Side-chain changes in a nanobody directed at a Pam3 gp18 domain

The chemical problem at this site was to cover a patch of hydrophobic strand and loop residues while accommodating the polar and charged groups around it. The target was a cyanophage baseplate Pam3 plug gp18 domain-containing protein from Enterobacteriaceae, and the binder was a nanobody. All structures and outcomes were computed, with each verdict resting on a predicted interface and none on an experiment.

Target sequence: MIVIPLNSEPNQSLTITLDSVEHSLTIKEAGGSMVMTIVRDGKTIISNTRLLSGTLIVPYTYLEAGNFIFLTDDEEMPYYTKFDRQVLLYVSAAELEQYR

Starting nanobody: QVQLVESGGGVVQPGRSLRLSCAASGFTISTNAVGWYRQAPGKQRELVASIVSGSGRTYYADSVKGRFTISRDNSKNTMYLQMNSLKPEDTAVYYCAKLEIYETGRVKLVWGQGTQVTVSS

Computed backbone of the complex, before any changes:
């Protein structure tokens, strides 16, 4: 699993290569919560999707690829002022294989 | 049943080295999302290092880059953390952890019991 580095900012974007595929990640504050957009290999996988703690971020239909997980303490909601202690993880397709 | 057992902790002087071991049973390290975490007194647990199962790609927290090295021995189903140039700030309980995904899509970390590392003069 790989940590995706995040700044403690209400809006941010980054580009990162994961499993040899380019990803564009956008994370924004919206109405007291955080939303995420993922573009994988030029295709939008999710758009402005509310982040929750402790669940797979990309829907089941993409399990042939890696996935993202946001982890927080005590299931608190992801929020940018706490990104210094909350973590966004990428889990590779190989690491997910046993759960399919 | 899934178990992780850490060992190799101790009390050392600054600038010294320690090697931690995580012996896994009930699952295969080479096919699982695994990593090392630490918890300093009064702080929350933080991911220190991880290794991607298939590719062997590694991650390190900025505070340990260049000093710590994660590795695995698949024949022993064991993960290691080599800790060089230890500093007082590295004092913590060190845990190995595995990611677990449940039918509901809920994700949790399964923890070992931890091993104490104390760096003091």
């Amino acid at each position: 699993m790989i940590v995706i580095p995040l700044n403690s900012e209400p809006n941010q974007s980054l580009t990162i290569t994961l499993d040899s595929v380019e990803h564009s990640l956008t994370i924004k504050e919206a109405g007291g919560s955080m939303v995420m957009t993922i573009v994988r290999d030029g295709k939008t996988i999710i758009s402005n999707t509310r982040l929750l703690s402790g669940t797979l971020i990309v829907p089941y239909t993409y399990l042939e690829a890696g996935n993202f997980i946001f982890l927080t303490d005590d299931e608190e909601m992801p929020y940018y002022t706490k990104f210094d202690r909350q973590v966004l993880l990428y889990v590779s397709a190989a690491e997910l294989e046993q759960y399919r | 049943q899934v178990q992780l057992v850490e060992s190799g902790g101790g009390v050392v002087q600054p600038g010294r080295s320690l090697r931690l071991s995580c012996a896994a049973s009930g699952f295969t390290i080479s096919t699982n999302a695994v990593g090392w975490y630490r918890q300093a007194p009064g702080k929350q647990r933080e991911l220190v290092a991880s290794i991607v199962s298939g590719s062997g790609r590694t991650y390190y927290a900025d505070s340990v880059k260049g000093r710590f090295t994660i590795s695995r021995d698949n024949s022993k189903n064991t993960m290691y953390l080599q800790m060089n140039s230890l500093k007082p700030e590295d004092t913590a309980v060190y845990y190995c952890a595995k990611l677990e995904i449940y039918e509901t899509g809920r994700v949790k970390l399964v923890w070992g019991q931890g091993t104490q590392v104390t760096v003091s003069s």

Residues were numbered sequentially along each chain, without an antibody numbering scheme. In the starting model, the nanobody's first two binding loops, CDR1 and CDR2, met target Met1 to Val3 and a helix bearing Glu95 and Gln98. The third, CDR3, lay across target Leu56, Ile69, Leu71, Val91 and Tyr99, and the framework reached target Asp73. Each trial altered the current lead, the best design up to that point.

In trial 1, making Leu109Lys was predicted to worsen recognition of the target. This CDR3 leucine had rested against target Leu71, and the lysine variant could not be placed reliably. A charged side chain probably suited that hydrophobic contact poorly.

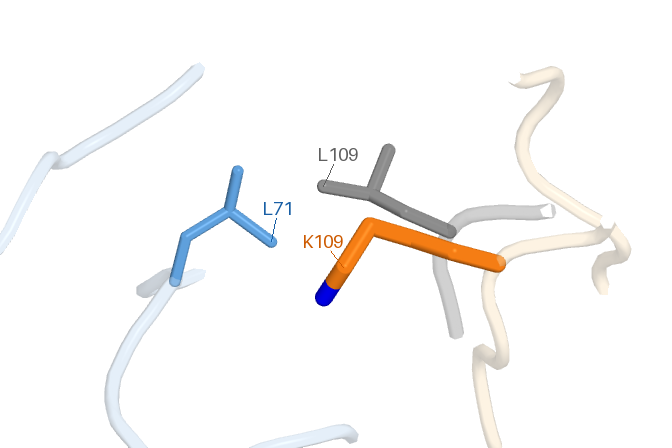
Leu109Lys beside target Leu71, with the old side chain in gray, the new one in orange and the target in blue. In every panel, a dashed line is a polar contact in that particular model; a bond that most other predictions lack is treated as absent in the text.

The Ala33Tyr and Gly35Trp variant of trial 2 engaged the target far less strongly in the model than the current lead did. In CDR1, Ala33 had touched target Met1 and Glu95, while Gly35 only grazed Met1. No dependable binding arrangement emerged. Two added rings may have overfilled the space, but their effects were not separated.

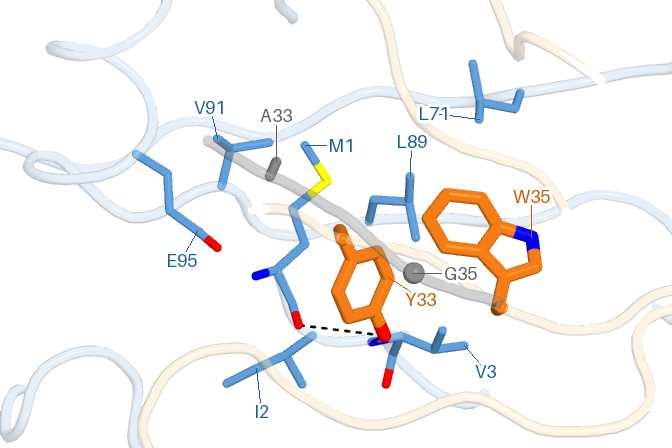
Ala33Tyr and Gly35Trp near target Met1, Leu71, Leu89 and Glu95.

In trial 3, the Ala33Tyr change alone was predicted to help binding, and it entered the current lead. The ring kept target Met1 and exchanged Glu95 for Leu71 and Leu89, plausibly burying more hydrophobic surface. The nanobody shifted, gaining hydrogen bonds to target Arg85 and Thr55 and losing others to Gln98 and Glu95. This implicated Gly35Trp, alone or beside the tyrosine, in the preceding loss.

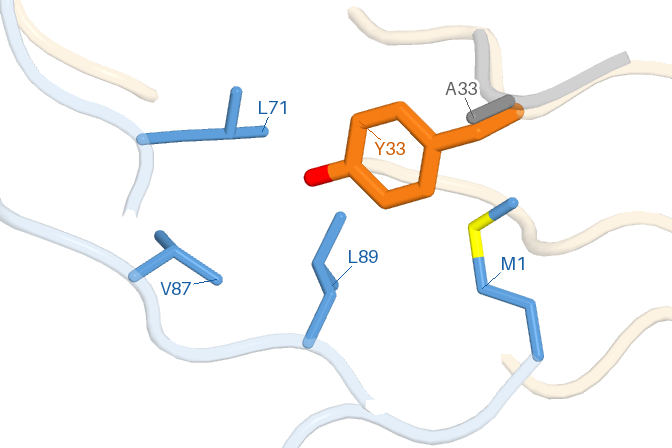
Ala33Tyr with target Met1, Leu71, Val87 and Leu89, the old binder laid onto the new pose.

The modelled interaction of the Lys108Thr variant in trial 4 kept about the strength of the current lead, and the change was not retained. Neither side chain made a lasting target contact from this CDR3 position, which probably explained the indifference.

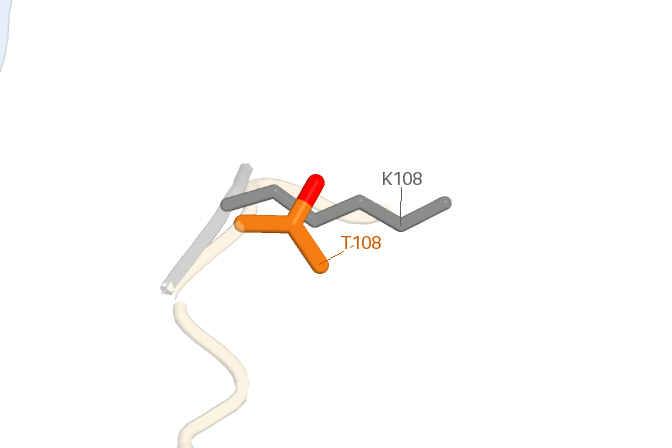
Lys108Thr, with no target residue near enough to be drawn.

Thr31His and Leu99Trp, placed in the current lead in trial 5, shifted predicted binding very unfavorably. Thr31 in CDR1 had brushed target Gln98 and Tyr99, and Leu99 in CDR3 had lain against target Met1. The variant's placement was uncertain. Crowding by the tryptophan was possible, although the histidine could also have contributed.

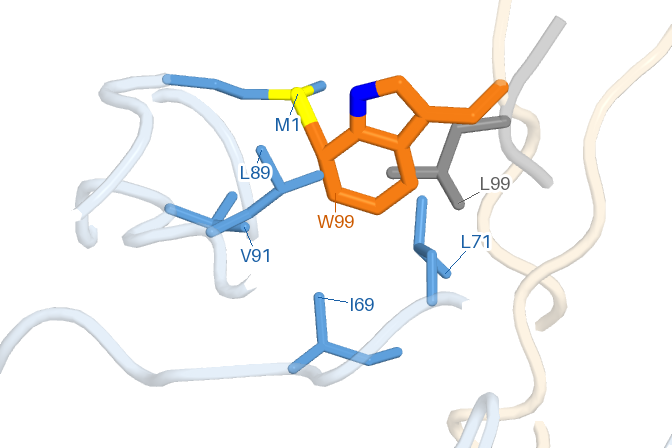
Leu99Trp among target Met1, Ile69, Leu71, Leu89 and Val91.

With Leu99Ile and Ile101Leu made in trial 6, recognition was expected to deteriorate sharply. Binder Leu99 had contacted target Met1, and binder Ile101 had nestled among target Leu56, Ile69 and Tyr99. No convincing complex was found. Since both changes preserved size and hydrophobicity, side-chain branching appeared to matter at one or both positions.

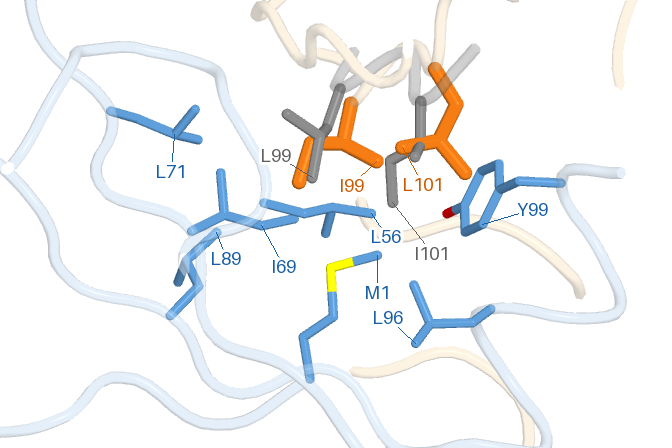
Leu99Ile and Ile101Leu near target Met1, Leu56, Ile69 and Tyr99.

In trial 7, the Gly105Glu and Val107Gln variant was computed to engage the target far less strongly than the current lead, and its position was unresolved. The backbones of these CDR3 residues had hydrogen-bonded along target Gly54 to Leu56, with the valine also covering that loop and target Ile69. Losing either the glycine's flexibility or the valine's nonpolar surface might have disturbed this pairing.

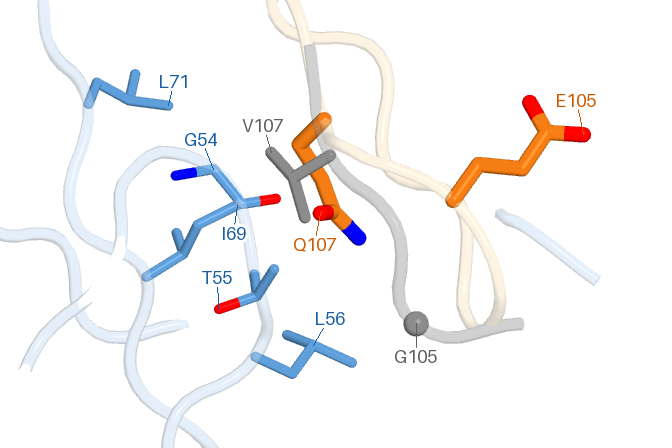
Val107Gln and Gly105Glu beside target Gly54, Thr55, Leu56 and Ile69.

The Val34Thr and Val52Asp changes of trial 8 helped predicted binding, and both were carried forward. Binder position 34 had no persistent contact before or after. In CDR2, Asp52 preserved the valine's packing against target Met1 and added a hydrogen bond to its backbone, despite the like charge of target Glu95 nearby. Framework Arg45 gained a salt bridge to target Asp74, while binder Tyr33 left target Leu71. The new polar contacts offered a plausible explanation, but neither change was tested alone.

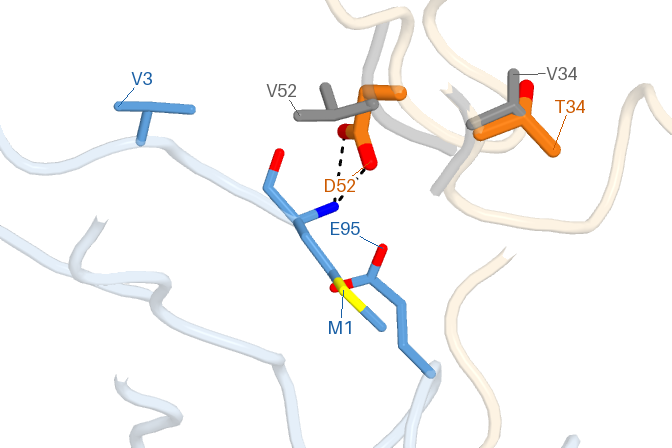
Val52Asp and Val34Thr with target Met1, Val3 and Glu95.

In trial 9, the interaction made by the Gly105Glu variant roughly matched the current lead in predicted strength, and the glycine stayed. Glutamate kept the backbone pairing with target Leu56 and packed against it, but lost the bond to target Thr55. This tolerance pointed toward Val107Gln as the liability in trial 7, although the current lead had since changed.

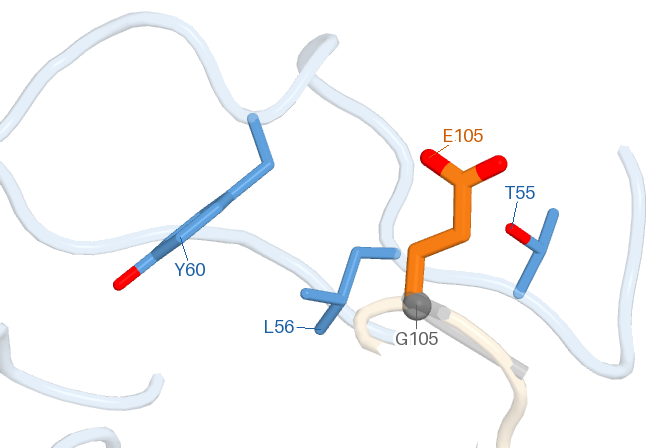
Gly105Glu beside target Thr55, Leu56 and Tyr60.

Asp52Leu and Tyr59Met, introduced in trial 10, left modelled binding about where it was and were not kept. Leucine gave up the hydrogen bond to target Met1 but packed against Met1 and Val3, while methionine, also in CDR2, kept target Val3 and added Val87. Extra nonpolar contact and relief of charge repulsion may have offset the lost bond.

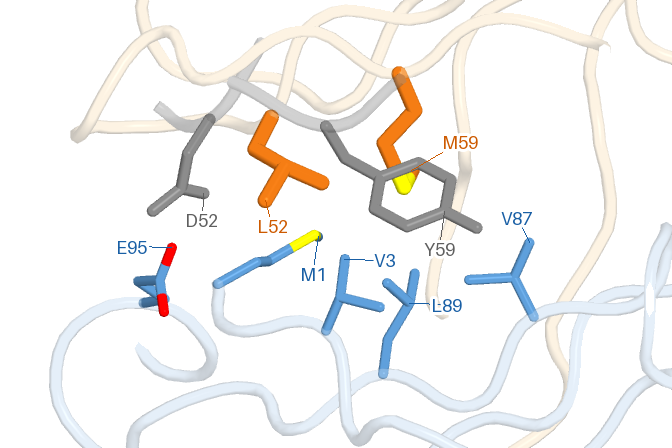
Asp52Leu and Tyr59Met near target Met1, Val3, Val87 and Glu95.

When Ser50Gly was made in trial 11, predicted recognition deteriorated. This CDR2 serine had only skimmed target Val3, and glycine made no stable contact. The salt bridge from binder Arg45 to target Asp74 also disappeared. So faint a local contact hardly explained the result, and added backbone flexibility may have contributed.

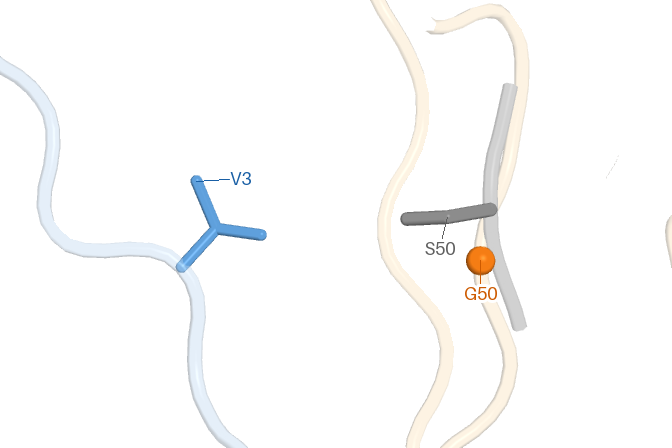
Ser50Gly beside target Val3.

The Ser50Phe and Ile101Trp variant of trial 12 was predicted to engage the target far less strongly than the current lead. Phenylalanine met target Val3, and tryptophan added target Met1, Val91 and Leu96 to the isoleucine's partners. However, framework Gln44 and Arg45 lost contacts with target Asp73, including a salt bridge. The larger side chains may have gained local packing at the expense of fit elsewhere.

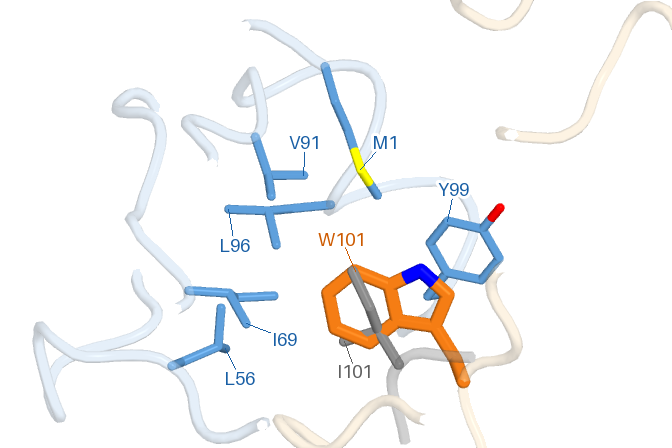
Ile101Trp among target Met1, Leu56, Ile69, Val91, Leu96 and Tyr99.

In trial 13, the Ser50Tyr and Ser53Arg changes greatly hurt computed binding. Tyrosine lay against target Val3 and bonded to the Met1 backbone, while arginine traded the serine's hydrogen bond to target Glu95 for one to Gln98. Packing was lost between binder Asp52 and target Met1, and between binder Leu99 and target Leu71. The new CDR2 contacts apparently did not repay those displaced.

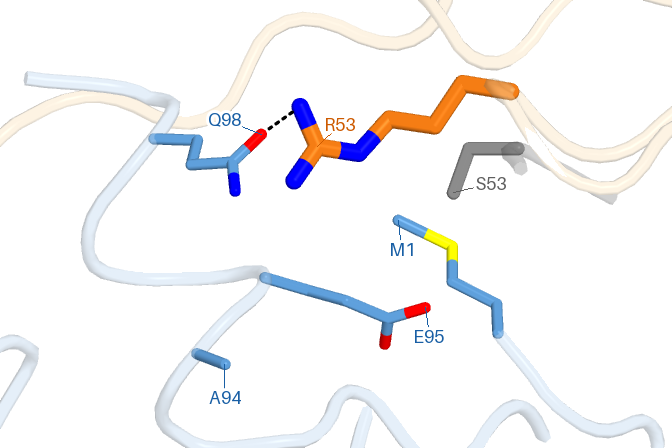
Ser53Arg near target Met1, Ala94, Glu95 and Gln98.

The interaction of the Asn32Met and Arg57Ile variant in trial 14 was expected to be about as strong as that of the current lead, which was retained. Methionine in CDR1 made fuller contact with target Tyr99, whereas isoleucine in CDR2 lost the arginine's contact with target Ile2. The effects may have cancelled, or both may have been small.

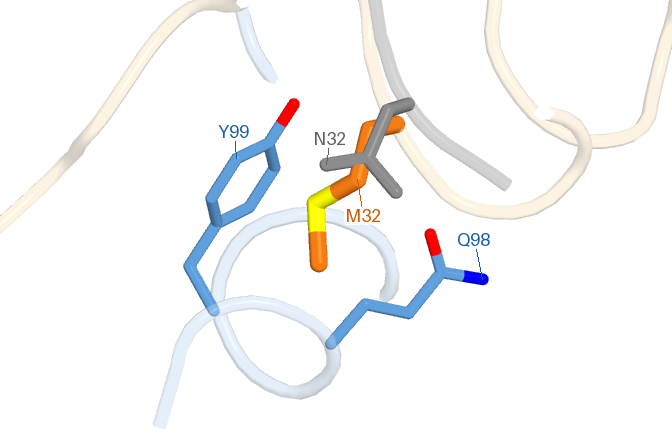
Asn32Met beside target Gln98 and Tyr99.

Tyr33Ala and Leu109Phe, placed in the current lead in trial 15, shifted predicted binding favorably and were adopted. The restored alanine touched target Met1 and Glu95, and phenylalanine took over the contact with target Leu71. The nanobody moved, giving up Arg45's salt bridges to target Asp73 and Asp74 while its Asn32 and Gln44 bonded to target Gln98 and Asp73, respectively. A larger hydrophobic group at binder position 109 may have made the previously helpful tyrosine dispensable, but the trial could not apportion credit.

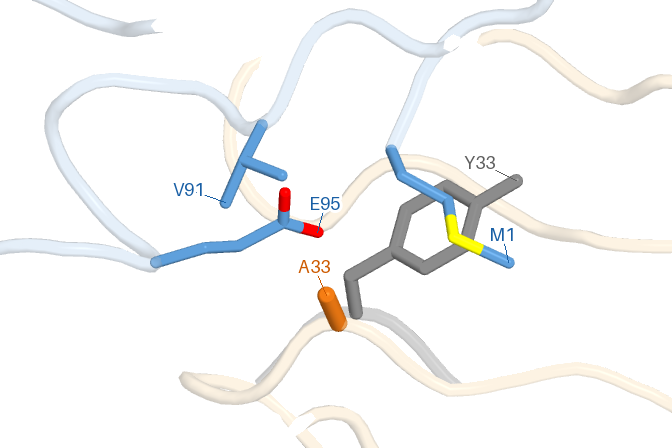
Tyr33Ala with target Met1, Val91 and Glu95, the old binder laid onto the new pose.

With Ile51Phe and Lys98Val made in trial 16, recognition was predicted to deteriorate greatly. Binder position 51 remained marginal to the interface, while valine removed the CDR3 lysine's hydrogen bond to target Tyr99. Bonds from binder Glu100 to target Tyr99 and from binder Asp52 to target Met1 also vanished. The missing lysine, distortion of CDR2 by the ring, or both could have been responsible.

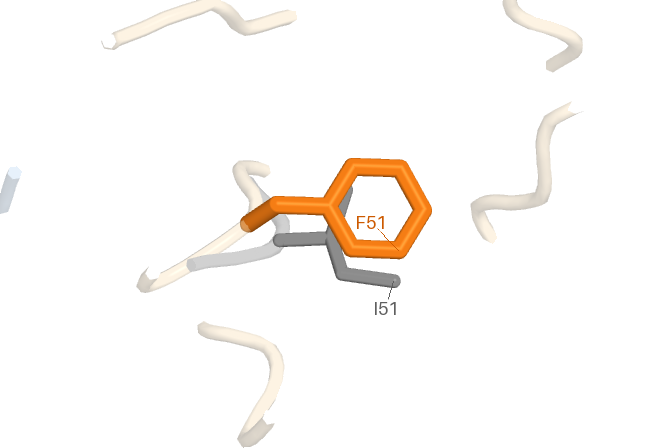
Ile51Phe, the old binder laid onto the new pose, with no target residue near enough to be drawn.

In trial 17, the Ala33Tyr and Leu99Met variant engaged the target far less strongly in the model than the current lead did. Tyrosine again reached target Leu89, and the backbone hydrogen bond to target Tyr99 passed from binder position 99 to position 33. Methionine contacted target Met1 and Ile69. The nanobody shifted and lost the bonds that Asn32 and Gln44 had gained in trial 15. Either methionine was poorly tolerated or the tyrosine's value depended on its neighbors, or both.

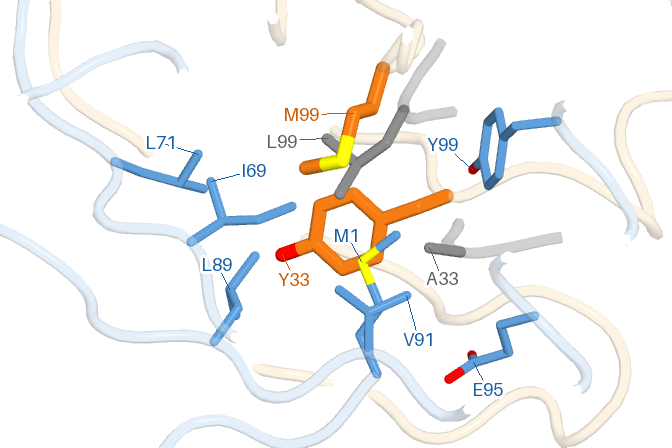
Leu99Met and Ala33Tyr among target Met1, Ile69, Leu89, Glu95 and Tyr99.

The Gly35Arg and Tyr59His changes of trial 18 severely hurt predicted binding, leaving no trustworthy model of the complex. The glycine had lightly touched target Met1, and the tyrosine had covered target Val3. As in trial 2, a large residue at binder position 35 may have lacked room, although an effect of histidine was not excluded.

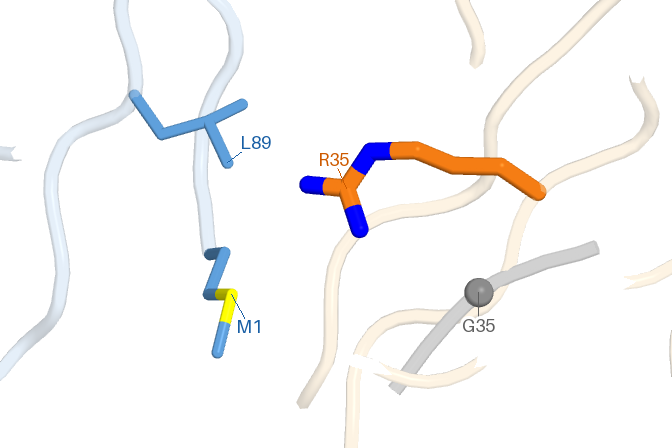
Gly35Arg near target Met1 and Leu89.

In trial 19, the interaction made by the Thr34Asn and Ile101Val variant lost much of its predicted strength against the current lead. Binder position 34 still grazed target Met1, and valine still reached target Leu56 and Tyr99, so the local contacts did not explain the loss. Hydrogen bonds from binder Asp52 to target Ser92 and from binder Lys98 to target Tyr99 disappeared, suggesting a wider loosening.

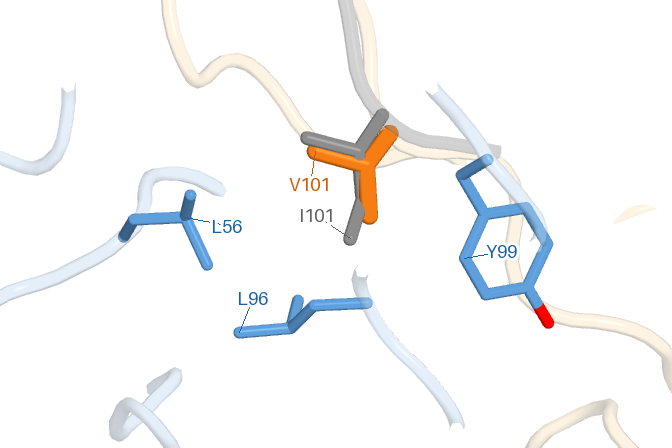
Ile101Val beside target Leu56, Leu96 and Tyr99.

The best design overall came from trial 15 and differed from the start by Val34Thr, Val52Asp and Leu109Phe. Its predicted binding was far better than that of the starting nanobody, and its interface was modelled with confidence.

Final nanobody: QVQLVESGGGVVQPGRSLRLSCAASGFTISTNATGWYRQAPGKQRELVASIDSGSGRTYYADSVKGRFTISRDNSKNTMYLQMNSLKPEDTAVYYCAKLEIYETGRVKFVWGQGTQVTVSS

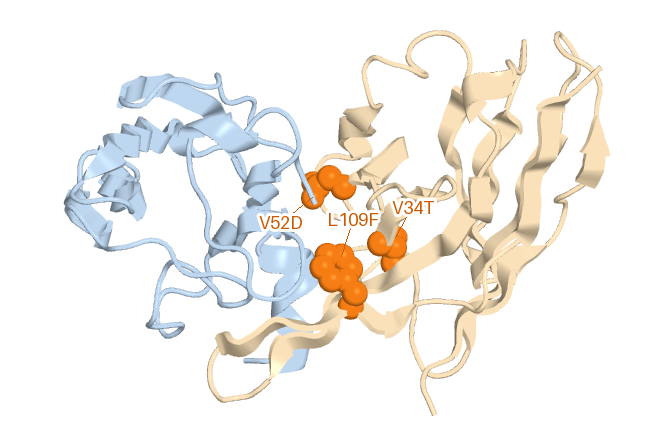
The final complex, with the target in pale blue, the binder in pale orange and side chains differing from the start as orange spheres.

The predictions favored a binder that covered the hydrophobic patch with closely fitted nonpolar CDR3 residues: Ile101 on target Leu56 and Tyr99, Val107 on target Leu56 and Ile69, and Phe109 on target Leu71. Backbone pairing from binder positions 105 and 107 held the target's Gly54 to Leu56 loop, while binder Lys98, Glu100 and the Leu99 backbone bonded to target Tyr99. Around target Met1, they favored small residues at binder positions 35 and 50, and either a hydrogen-bonding aspartate at 52 or leucine there accompanied by Met59. Binder position 33 depended on context, with alanine in the best combination. Polar binder residues secured the margins, with Asn32 and Ser53 at the target helix and Gln44 at target Asp73 and Arg85.

The predictions most directly disfavored lysine at binder position 109 and glycine at 50. Paired changes also argued, less conclusively, against bulk at 35 or 50, a polar residue at 107, and replacement of binder Lys98, Leu99 or Ile101, in the last two cases even by close chemical relatives.